Engineer: The target is an N-acetyltransferase domain-containing protein from Bacilli.

Target sequence: MLNNRIAEKVDYTNVIDIWDRSVKATHHFLSEEDKDFYQNIIPNFFEEVELMLWYDDEALIGFSGVDGQELVMLFLDPQFIGKHYGTRIIDWLKMNRNINSIDVNEQNENALKFYLKQGFEIDSRSEKDGFDKPYPILHLKNISV

Starting minibinder: MTEEEKRRAKLISILEQLADRMPGPALRETRAVIANPEVTVEELRQYVKKVFKDLYKVLNKFNIQ

Here is the predicted structure of the unmutated complex.
């Protein structure tokens, strides 16, 4: 059964572990030096968002971060990707946290398709990312009737 | 140091560490924020949060469900 709870500081080690496995599975690997840096500094971000852990029974499957009505982080442990957990988490967050906005890298076609299927639509586009690199960001909004 | 001064110092320290890994335009903006005495602690906090959101989008470019 899918369930959730708010993360506490004692959980941050587990959150960082999922983040690390997810990043390694989907990106160019960071240098060990950059990995250590990010792992030491990212808990400062965890304190600024509503960080939530997601379980299927006792199995920790991933975490989410919400800032107001914006979904700012969603990471699944790689072993749970492609099993509909993302859909179930988004449905819960739409219903229980009224999330209405998500930013997606345009080049991440799978994530874009996933969020469009969840009822979000493209509201606007930035030609560059927040570090001024030529990686367009799509700003998605929830379609409300 | 007051609690406000401690919070400001922590936020500036975070930005300085992140700045070492920023490209030129983002680095210049971040340095301007650090140097501006008119920026409040809350504005610094929001700016730090924005920088982390931008980092997440870079690192999550290929994350899928």
């Amino acid at each position: 059964m899918l369930n959730n709870r708010i993360a506490e500081k004692v959980d941050y080690t587990n959150v960082i572990d999922i983040w690390d496995r997810s990043v390694k599975a989907t990106h160019h690997f960071l240098s060990e030096e950059d990995k250590d840096f990010y792992q030491n500094i990212i808990p400062n971000f965890f304190e600024e968002v509503e960080l939530m852990l997601w379980y299927d029974d006792e199995a920790l499957i991933g975490f989410s971060g919400v800032d107001g009505q914006e979904l700012v982080m969603l990471f699944l442990d790689p072993q749970f990707i492609g099993k509909h957990y993302g859909t179930r988490i988004i449905d819960w967050l739409k219903m229980n946290r009224n999330i209405n906005s998500i930013d997606v890298n345009e080049q991440n076609e799978n994530a874009l398709k996933f969020y469009l299927k969840q009822g979000f639509e493209i509201d606007s586009r930035s030609e560059k990312d927040g570090f001024d690199k030529p990686y367009p960001i799509l700003h998605l909004k929830n379609i409300s009737v | 140091m007051t609690e406000e001064e401690k919070r400001r110092a922590k936020l500036i320290s975070i930005l300085e560490q992140l700045a070492d890994r920023m490209p030129g335009p983002a680095l210049r903006e971040t340095r301007a924020v650090i140097a501006n005495p008119e920026v409040t602690v809350e504005e610094l906090r929001q700016y730090v949060k924005k920088v982390f959101k931008d980092l997440y989008k870079v690192l999550n470019k290929f994350n899928i469900q």

Every structure and binding outcome here is predicted, and none is measured.

Is the binder variant p.Val58Ile/p.Asn60Asp expected to bind less well than the starting design?

Analyst: Yes, weaker binding is predicted. Binder residue 58, in the third helix, trades the target's Phe131 for Asp129. Loop residue 60 leaves target Phe75 for Met73 and a hydrogen bond to the Leu74 backbone. Giving up packing against aromatic rings may be the cost.

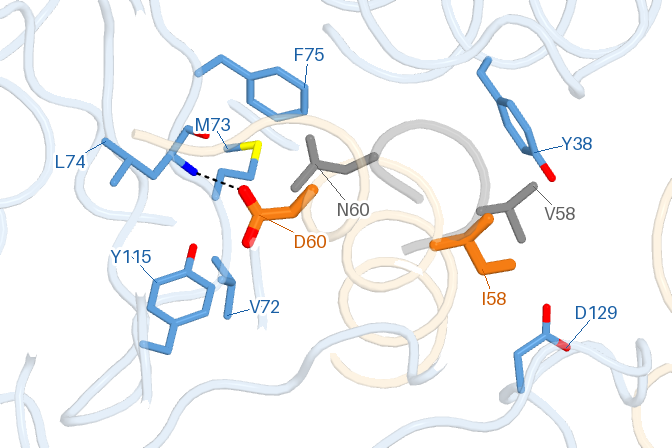
p.Val58Ile/p.Asn60Asp, with old side chains gray, new ones orange, and target residues including Phe75 and Asp129 blue. Here and below, any dashes link polar atoms that lie close in one sampled model; the text goes by what most predictions agree on, which may be fewer bonds.

Engineer: Does p.Phe52Trp/p.Lys53Ile show enhanced predicted affinity over the running best, still the starting design?

Analyst: No, it is predicted to be diminished. The binder's Trp52 stays on the target's hydrophobic Ile41 and Phe45. Isoleucine at 53 keeps only target Val72 and cannot form lysine's salt bridges to Asp67 and Glu70, a plausible penalty.

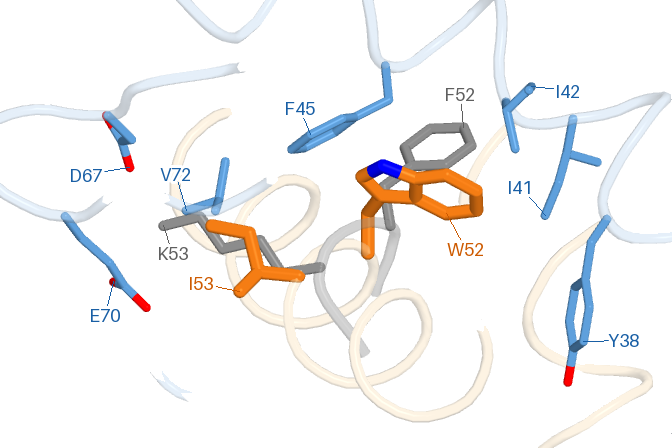
p.Phe52Trp/p.Lys53Ile with target Phe45, Asp67 and Glu70.

Engineer: What is the expected outcome of p.Lys57Tyr/p.Asn60Leu/p.Phe62Gln/p.Gln65Met?

Analyst: Predicted binding is much impaired. The original residues supply a salt bridge to target Asp103 and packing against Phe75, Thr26 and Phe114. The variant cannot be placed reliably, so no new contacts explain the result.

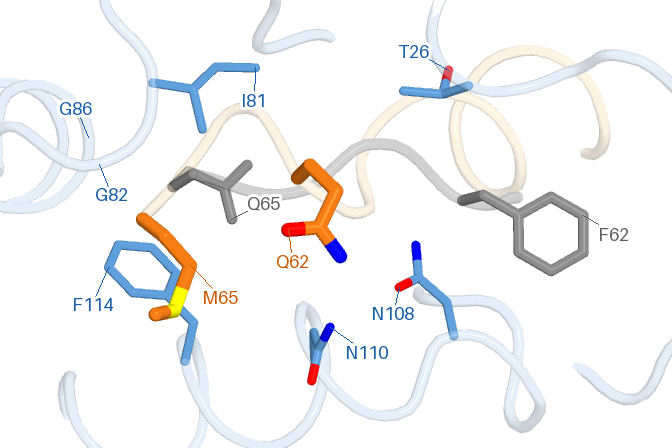
p.Phe62Gln/p.Gln65Met with target Thr26, Gly82 and Phe114.

Engineer: Does p.Tyr56Phe/p.Phe62Glu retain, exceed or fall short of the predicted binding of the running best?

Analyst: It is predicted to exceed it, and both mutations carry forward. Without its hydroxyl, binder residue 56 loses a hydrogen bond to the target's Leu74 backbone but nestles among Trp19, Ile42, Phe45, Met73 and Phe75, a pocket suited to a nonpolar ring. In the binder's tail, residue 62 exchanges packing on target Thr26 for a hydrogen bond to Tyr115. Either change could be responsible.

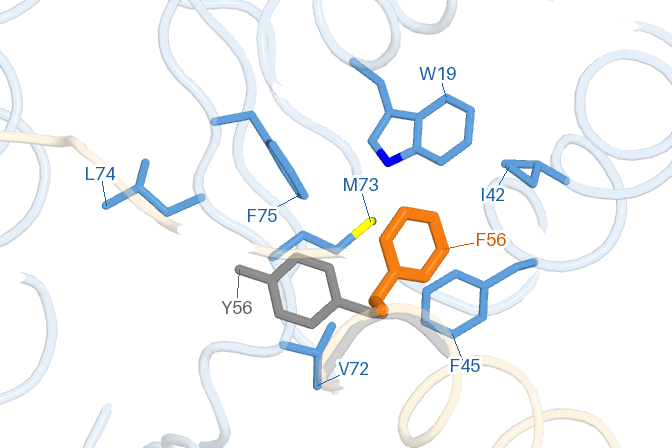
p.Tyr56Phe with target Trp19, Ile42, Phe45 and Phe75.

Engineer: Is p.Lys10Glu/p.Phe56Tyr/p.Lys57Glu/p.Leu59Ile expected to bind less well than the running best?

Analyst: Yes, weaker binding is predicted. The binder's Glu57 puts a negative charge beside target Asp103, probably turning attraction into repulsion. Tyrosine at 56 bonds to the target backbone at Tyr38 and Ile42 but leaves Trp19, Met73 and Phe75. Binder residue 59 also leaves Trp19, while residue 10 loses only marginal contacts.

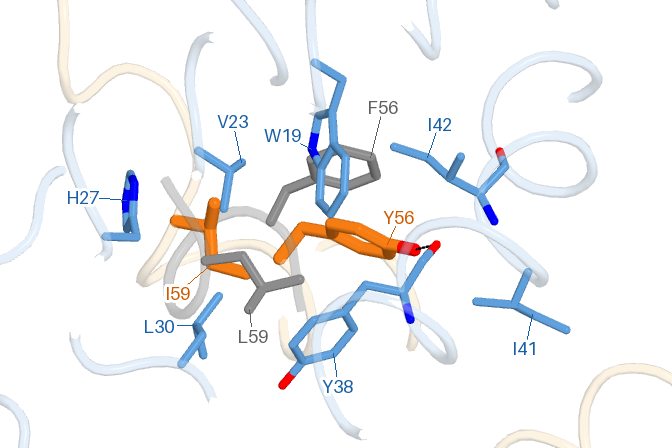
p.Phe56Tyr/p.Leu59Ile with target Trp19, His27, Tyr38 and Ile42.

Engineer: Is predicted affinity enhanced with p.Leu18Met/p.Phe56Val/p.Lys61His/p.Ile64Thr?

Analyst: No, modelled affinity is diminished. The binder's small Val56 has no stable partner, and Thr64 keeps target Leu76 but loses Leu74, Gly86, Phe114 and Tyr115. Binder Met18 preserves leucine's contacts, and His61 finds new ones, including target Met73 and Tyr115, apparently without making up for the lost packing.

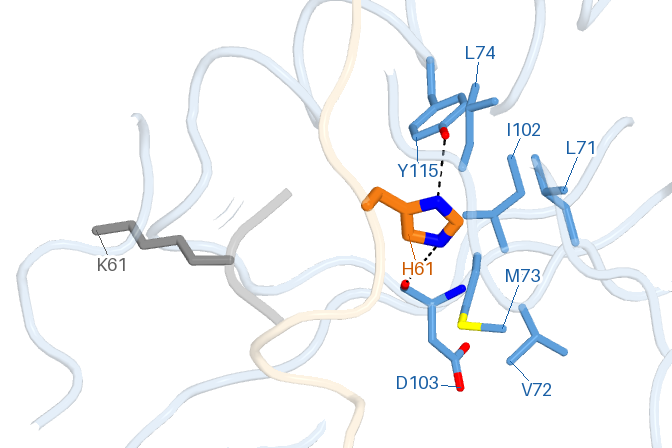
p.Lys61His with target Met73, Asp103 and Tyr115, the old binder overlaid on the new pose.

Engineer: Give the expected outcome of p.Lys49Asn/p.Asp54Asn/p.Phe56Ile/p.Lys61Thr.

Analyst: Binding is predicted to be impaired. Along the binder's third helix, residue 49 loses its salt bridge to target Asp67, residue 54 leaves Phe131, and residue 56 reaches only Ile42 and Met73. New hydrogen bonds from binder Thr61 to target Ser22 and the Leu74 backbone seem insufficient to compensate.

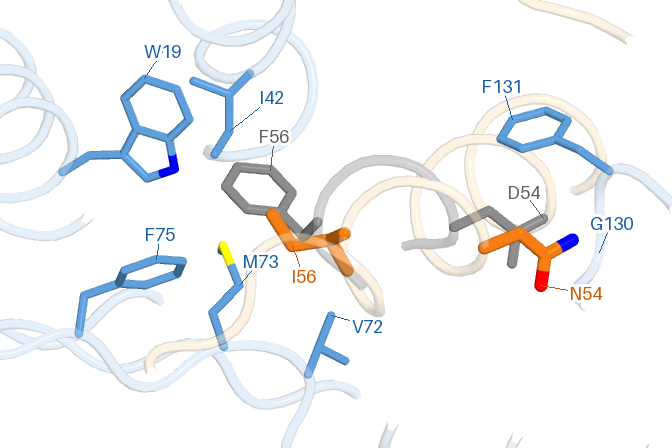
p.Asp54Asn/p.Phe56Ile with target Ile42, Met73 and Phe131.

Engineer: Does p.Phe56Asn/p.Asn60Ile match, exceed or fall short of the running best?

Analyst: It is predicted to retain about the same binding, and is not carried forward. The binder's Asn56 touches only target Met73, while Ile60 keeps target Phe75 and adds a backbone hydrogen bond to His27. Binder Arg21 gains a salt bridge to target Glu33. These gains may offset the emptier pocket, so a ring at 56 does not look indispensable.

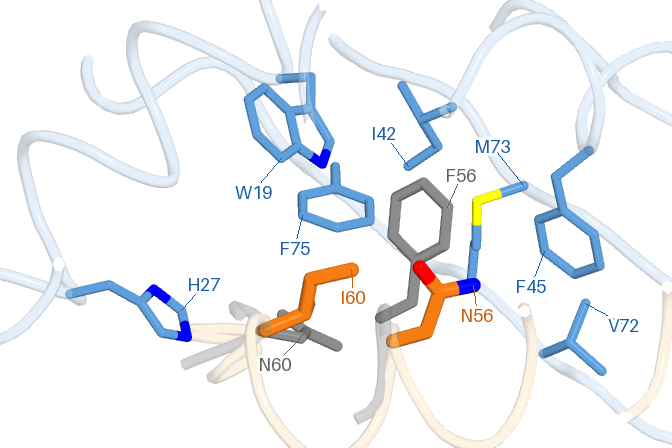
p.Phe56Asn/p.Asn60Ile with target His27, Met73 and Phe75.

Engineer: Would one expect p.Lys53Trp/p.Asp54Tyr to bind less well?

Analyst: Yes, far weaker binding is predicted. Tryptophan at binder position 53 rests on target Val72 and Met73 but forfeits the salt bridges to Asp67 and Glu70. Tyrosine at 54 keeps target Phe131 and loses Gly130. Bulky rings seem a poor exchange for charged side chains here.

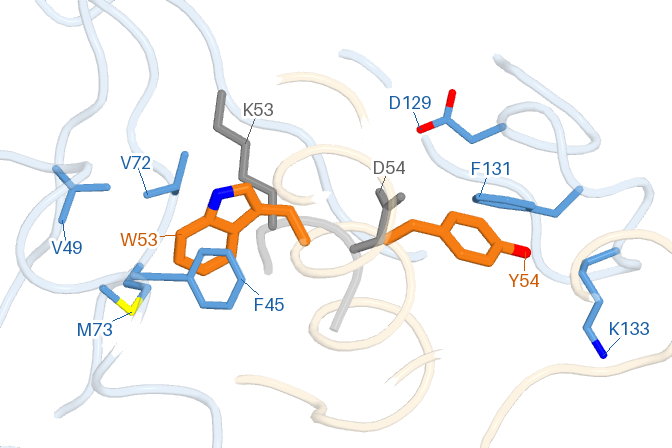
p.Lys53Trp/p.Asp54Tyr with target Val72, Met73 and Phe131.

Engineer: Does p.Lys57Glu/p.Asn60Trp enhance predicted affinity?

Analyst: No, computed affinity is diminished. Binder residue 57 abandons target Asp103 for Asn105, and residue 60 moves from target Phe75 to Leu74, Gly86, Phe114 and Tyr115. The whole binder shifts, so the lost salt bridge may be only part of the cause.

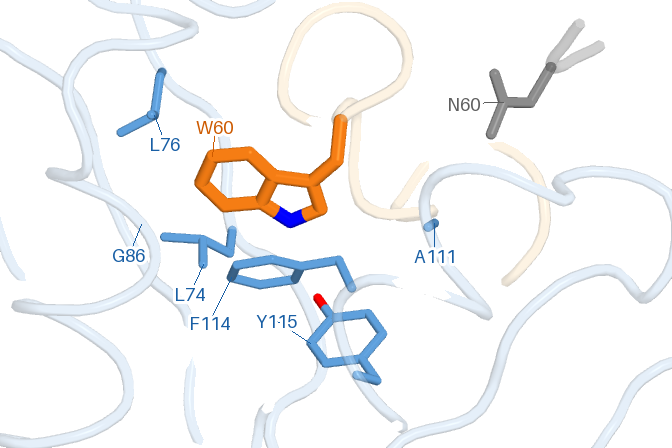
p.Asn60Trp with target Leu74, Phe114 and Tyr115, the old binder overlaid on the new pose.

Engineer: What outcome is expected for p.Lys53Ile/p.Leu55Tyr?

Analyst: Modelled binding is impaired. The binder's Tyr55 keeps target Tyr38 and Phe131 and adds Trp19, though binder Leu59 loses its contact with Tyr38. Isoleucine at 53 preserves lysine's packing without its salt bridges, which suggests that charge matters there, although this round does not isolate it.

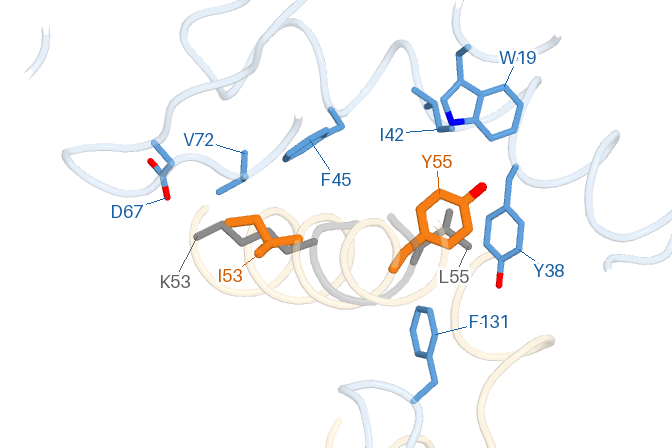
p.Lys53Ile/p.Leu55Tyr with target Trp19, Tyr38 and Asp67.

Engineer: Does p.Pro23Leu/p.Leu27Ala retain, exceed or fall short of the running best's modelled binding?

Analyst: It is predicted to exceed it and becomes the running best. In the loop before the binder's second helix, Leu23 forms a backbone-to-backbone hydrogen bond with target Phe131 and lies against Asp132 and Lys133. Leucine has the backbone NH that proline lacks, which may allow this pairing. Binder Arg21 and Ala26 also gain backbone hydrogen bonds to that target loop. Residue 27 has no lasting contact before or after, so any contribution is probably indirect.

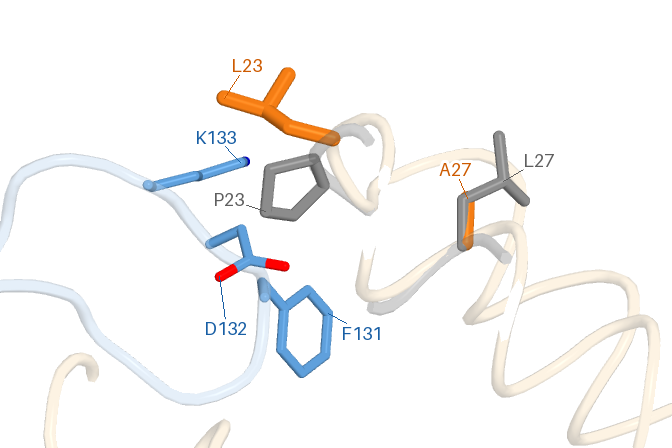
p.Pro23Leu/p.Leu27Ala with target Phe131, Asp132 and Lys133, the old binder overlaid on the new pose.

Engineer: Is p.Leu18Ile/p.Lys53Arg/p.Asn60Val/p.Gln65Phe expected to bind less well?

Analyst: Yes, much weaker binding is predicted. Valine at binder position 60 loses asparagine's hydrogen bond to the target's Val72 backbone and its packing on Phe75. Binder Ile18 adds target Phe131, but its helix neighbours Ile14 and Gln17 leave target Ile41. The binder's Arg53 keeps both salt bridges, and Phe65 still meets target Phe114. The contacts do not fully explain so large a drop.

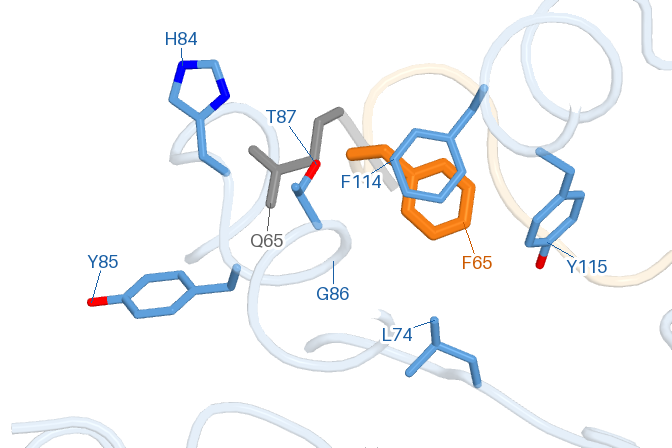
p.Gln65Phe with target Leu74, Phe114 and Tyr115.

Engineer: Does p.Leu23Arg/p.Glu62Ile show enhanced computed affinity?

Analyst: No, predicted affinity is comparable, and the running best stands. The binder's Arg23 keeps leucine's packing and the backbone bond to target Phe131, consistent with the main chain mattering most there. Residue 62 goes from glancing contacts to packing against target Ser22 and Phe75, without evident benefit.

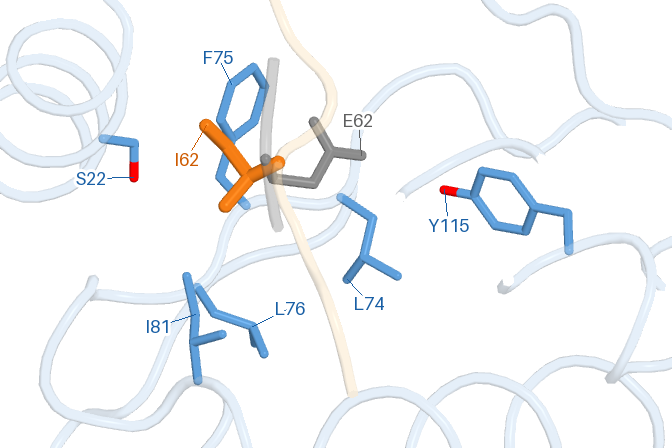
p.Glu62Ile with target Ser22 and Phe75.

Engineer: Report the expected outcome of p.Arg21Met/p.Gln65His.

Analyst: Binding is predicted to be impaired. Methionine at 21, in the binder's first helix, lies against target Phe37, Tyr38 and Phe131 but cannot replace arginine's salt bridge to Asp34. Binder His65 keeps target Phe114 and adds a backbone bond with Gly82, making the lost charge the likelier cause.

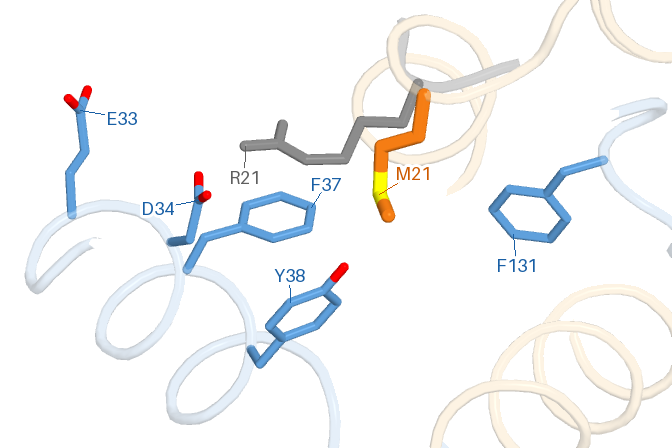
p.Arg21Met with target Asp34, Phe37 and Tyr38.

Engineer: Does p.Lys53Met/p.Lys57Leu/p.Asn60Ile/p.Gln65Ile match, exceed or fall short of the running best?

Analyst: Its modelled binding falls far short. Replacing both lysines removes the salt bridges to target Asp67, Glu70 and Asp103. Binder residue 60 loses its hydrogen bonds, residue 65 leaves target Phe114, and the binder sits differently. Nonpolar side chains appear ill suited to those acidic partners.

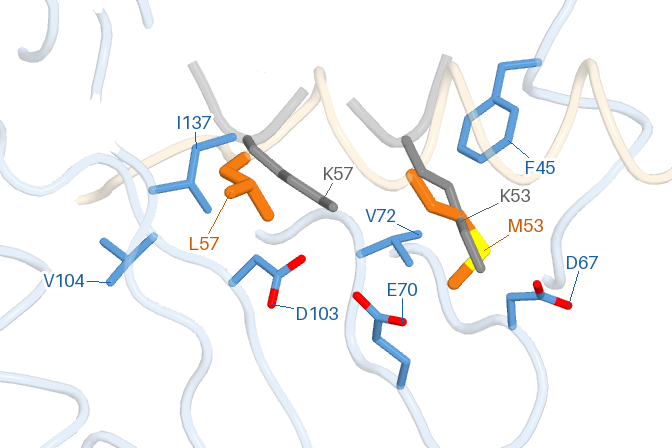
p.Lys53Met/p.Lys57Leu with target Asp67, Glu70 and Asp103.

Engineer: Would one expect p.Pro25Glu/p.Pro37Glu/p.Lys61Gly/p.Ile64Leu to bind less well?

Analyst: No, better binding is predicted, and all four mutations carry forward. Binder residue 61 leaves target His27 and Phe29 to make backbone hydrogen bonds with Leu74 and Asn108, perhaps because glycine lets the tail bend more freely. Leucine at 64 keeps target Leu74 and Phe114, adding Tyr115 and a backbone bond with Gly86. The backbone of binder Glu25 bonds to target Asp132, while residue 37 still has no steady partner. No single mutation can take the credit.

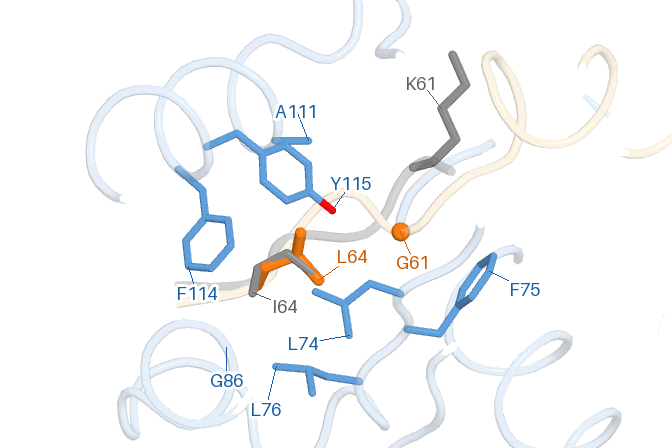
p.Lys61Gly/p.Ile64Leu with target Leu74, Gly86, Phe114 and Tyr115.

Engineer: Is modelled affinity enhanced with p.Lys57His/p.Leu59Met?

Analyst: No, it is predicted to be greatly diminished. The binder's His57, shorter than lysine and usually neutral, hydrogen-bonds to target Asp103 but loses the salt bridge, the packing on Ile137 and the backbone bond with Asn105. Binder residue 59 trades target Leu30 for Trp19, which may also contribute.

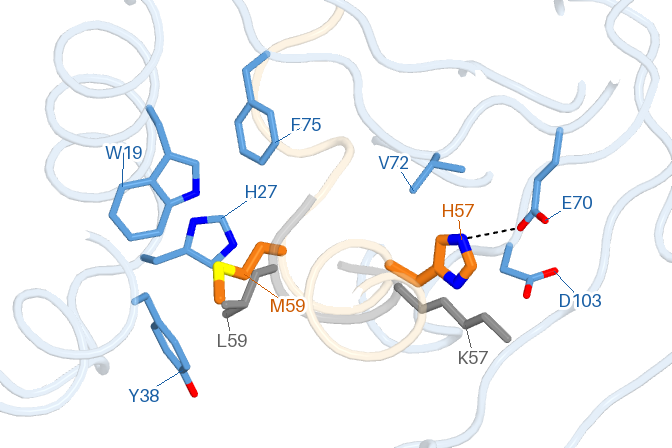
p.Lys57His/p.Leu59Met with target Trp19, Tyr38 and Asp103.

Engineer: Which design is best overall?

Analyst: The one carrying p.Pro23Leu/p.Pro25Glu/p.Leu27Ala/p.Pro37Glu/p.Tyr56Phe/p.Lys61Gly/p.Phe62Glu/p.Ile64Leu. It is predicted to bind far better than the start, with a confidently modelled interface.

Its sequence: MTEEEKRRAKLISILEQLADRMLGEAARETRAVIANEEVTVEELRQYVKKVFKDLFKVLNGENLQ

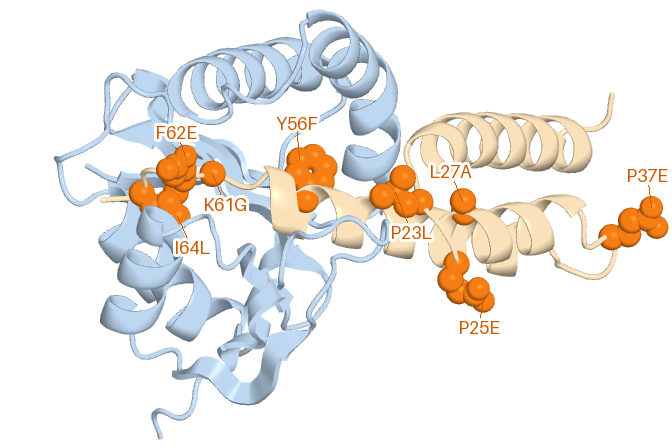
The final complex, with the target pale blue, the binder pale orange and side chains that differ from the start as orange spheres.

Engineer: What does this target want from a binder?

Analyst: The predictions favor long, positive side chains facing its acids: binder Arg21 at target Asp34, Lys49 and Lys53 at target Asp67, Lys53 also at target Glu70, and Lys57 at target Asp103. Hydrophobic packing lies between them, with binder Ile14, Leu18 and Phe52 around target Ile41, and binder Leu55 and Leu59 on target Tyr38. Binder Phe56 suits the pocket by target Met73 and Phe75, although asparagine is tolerated alongside isoleucine at 60.

They also favor binder loops that can pair with the target's backbone: leucine or arginine in place of proline at 23, glycine at 61, and leucine at 64, whose side chain meets target Phe114 and Tyr115.

They argue against neutralizing or reversing those positive charges, putting bulky rings at 53 and 54, or shrinking 56 and 64 together. Since every round combines mutations, each preference for a single position remains an inference.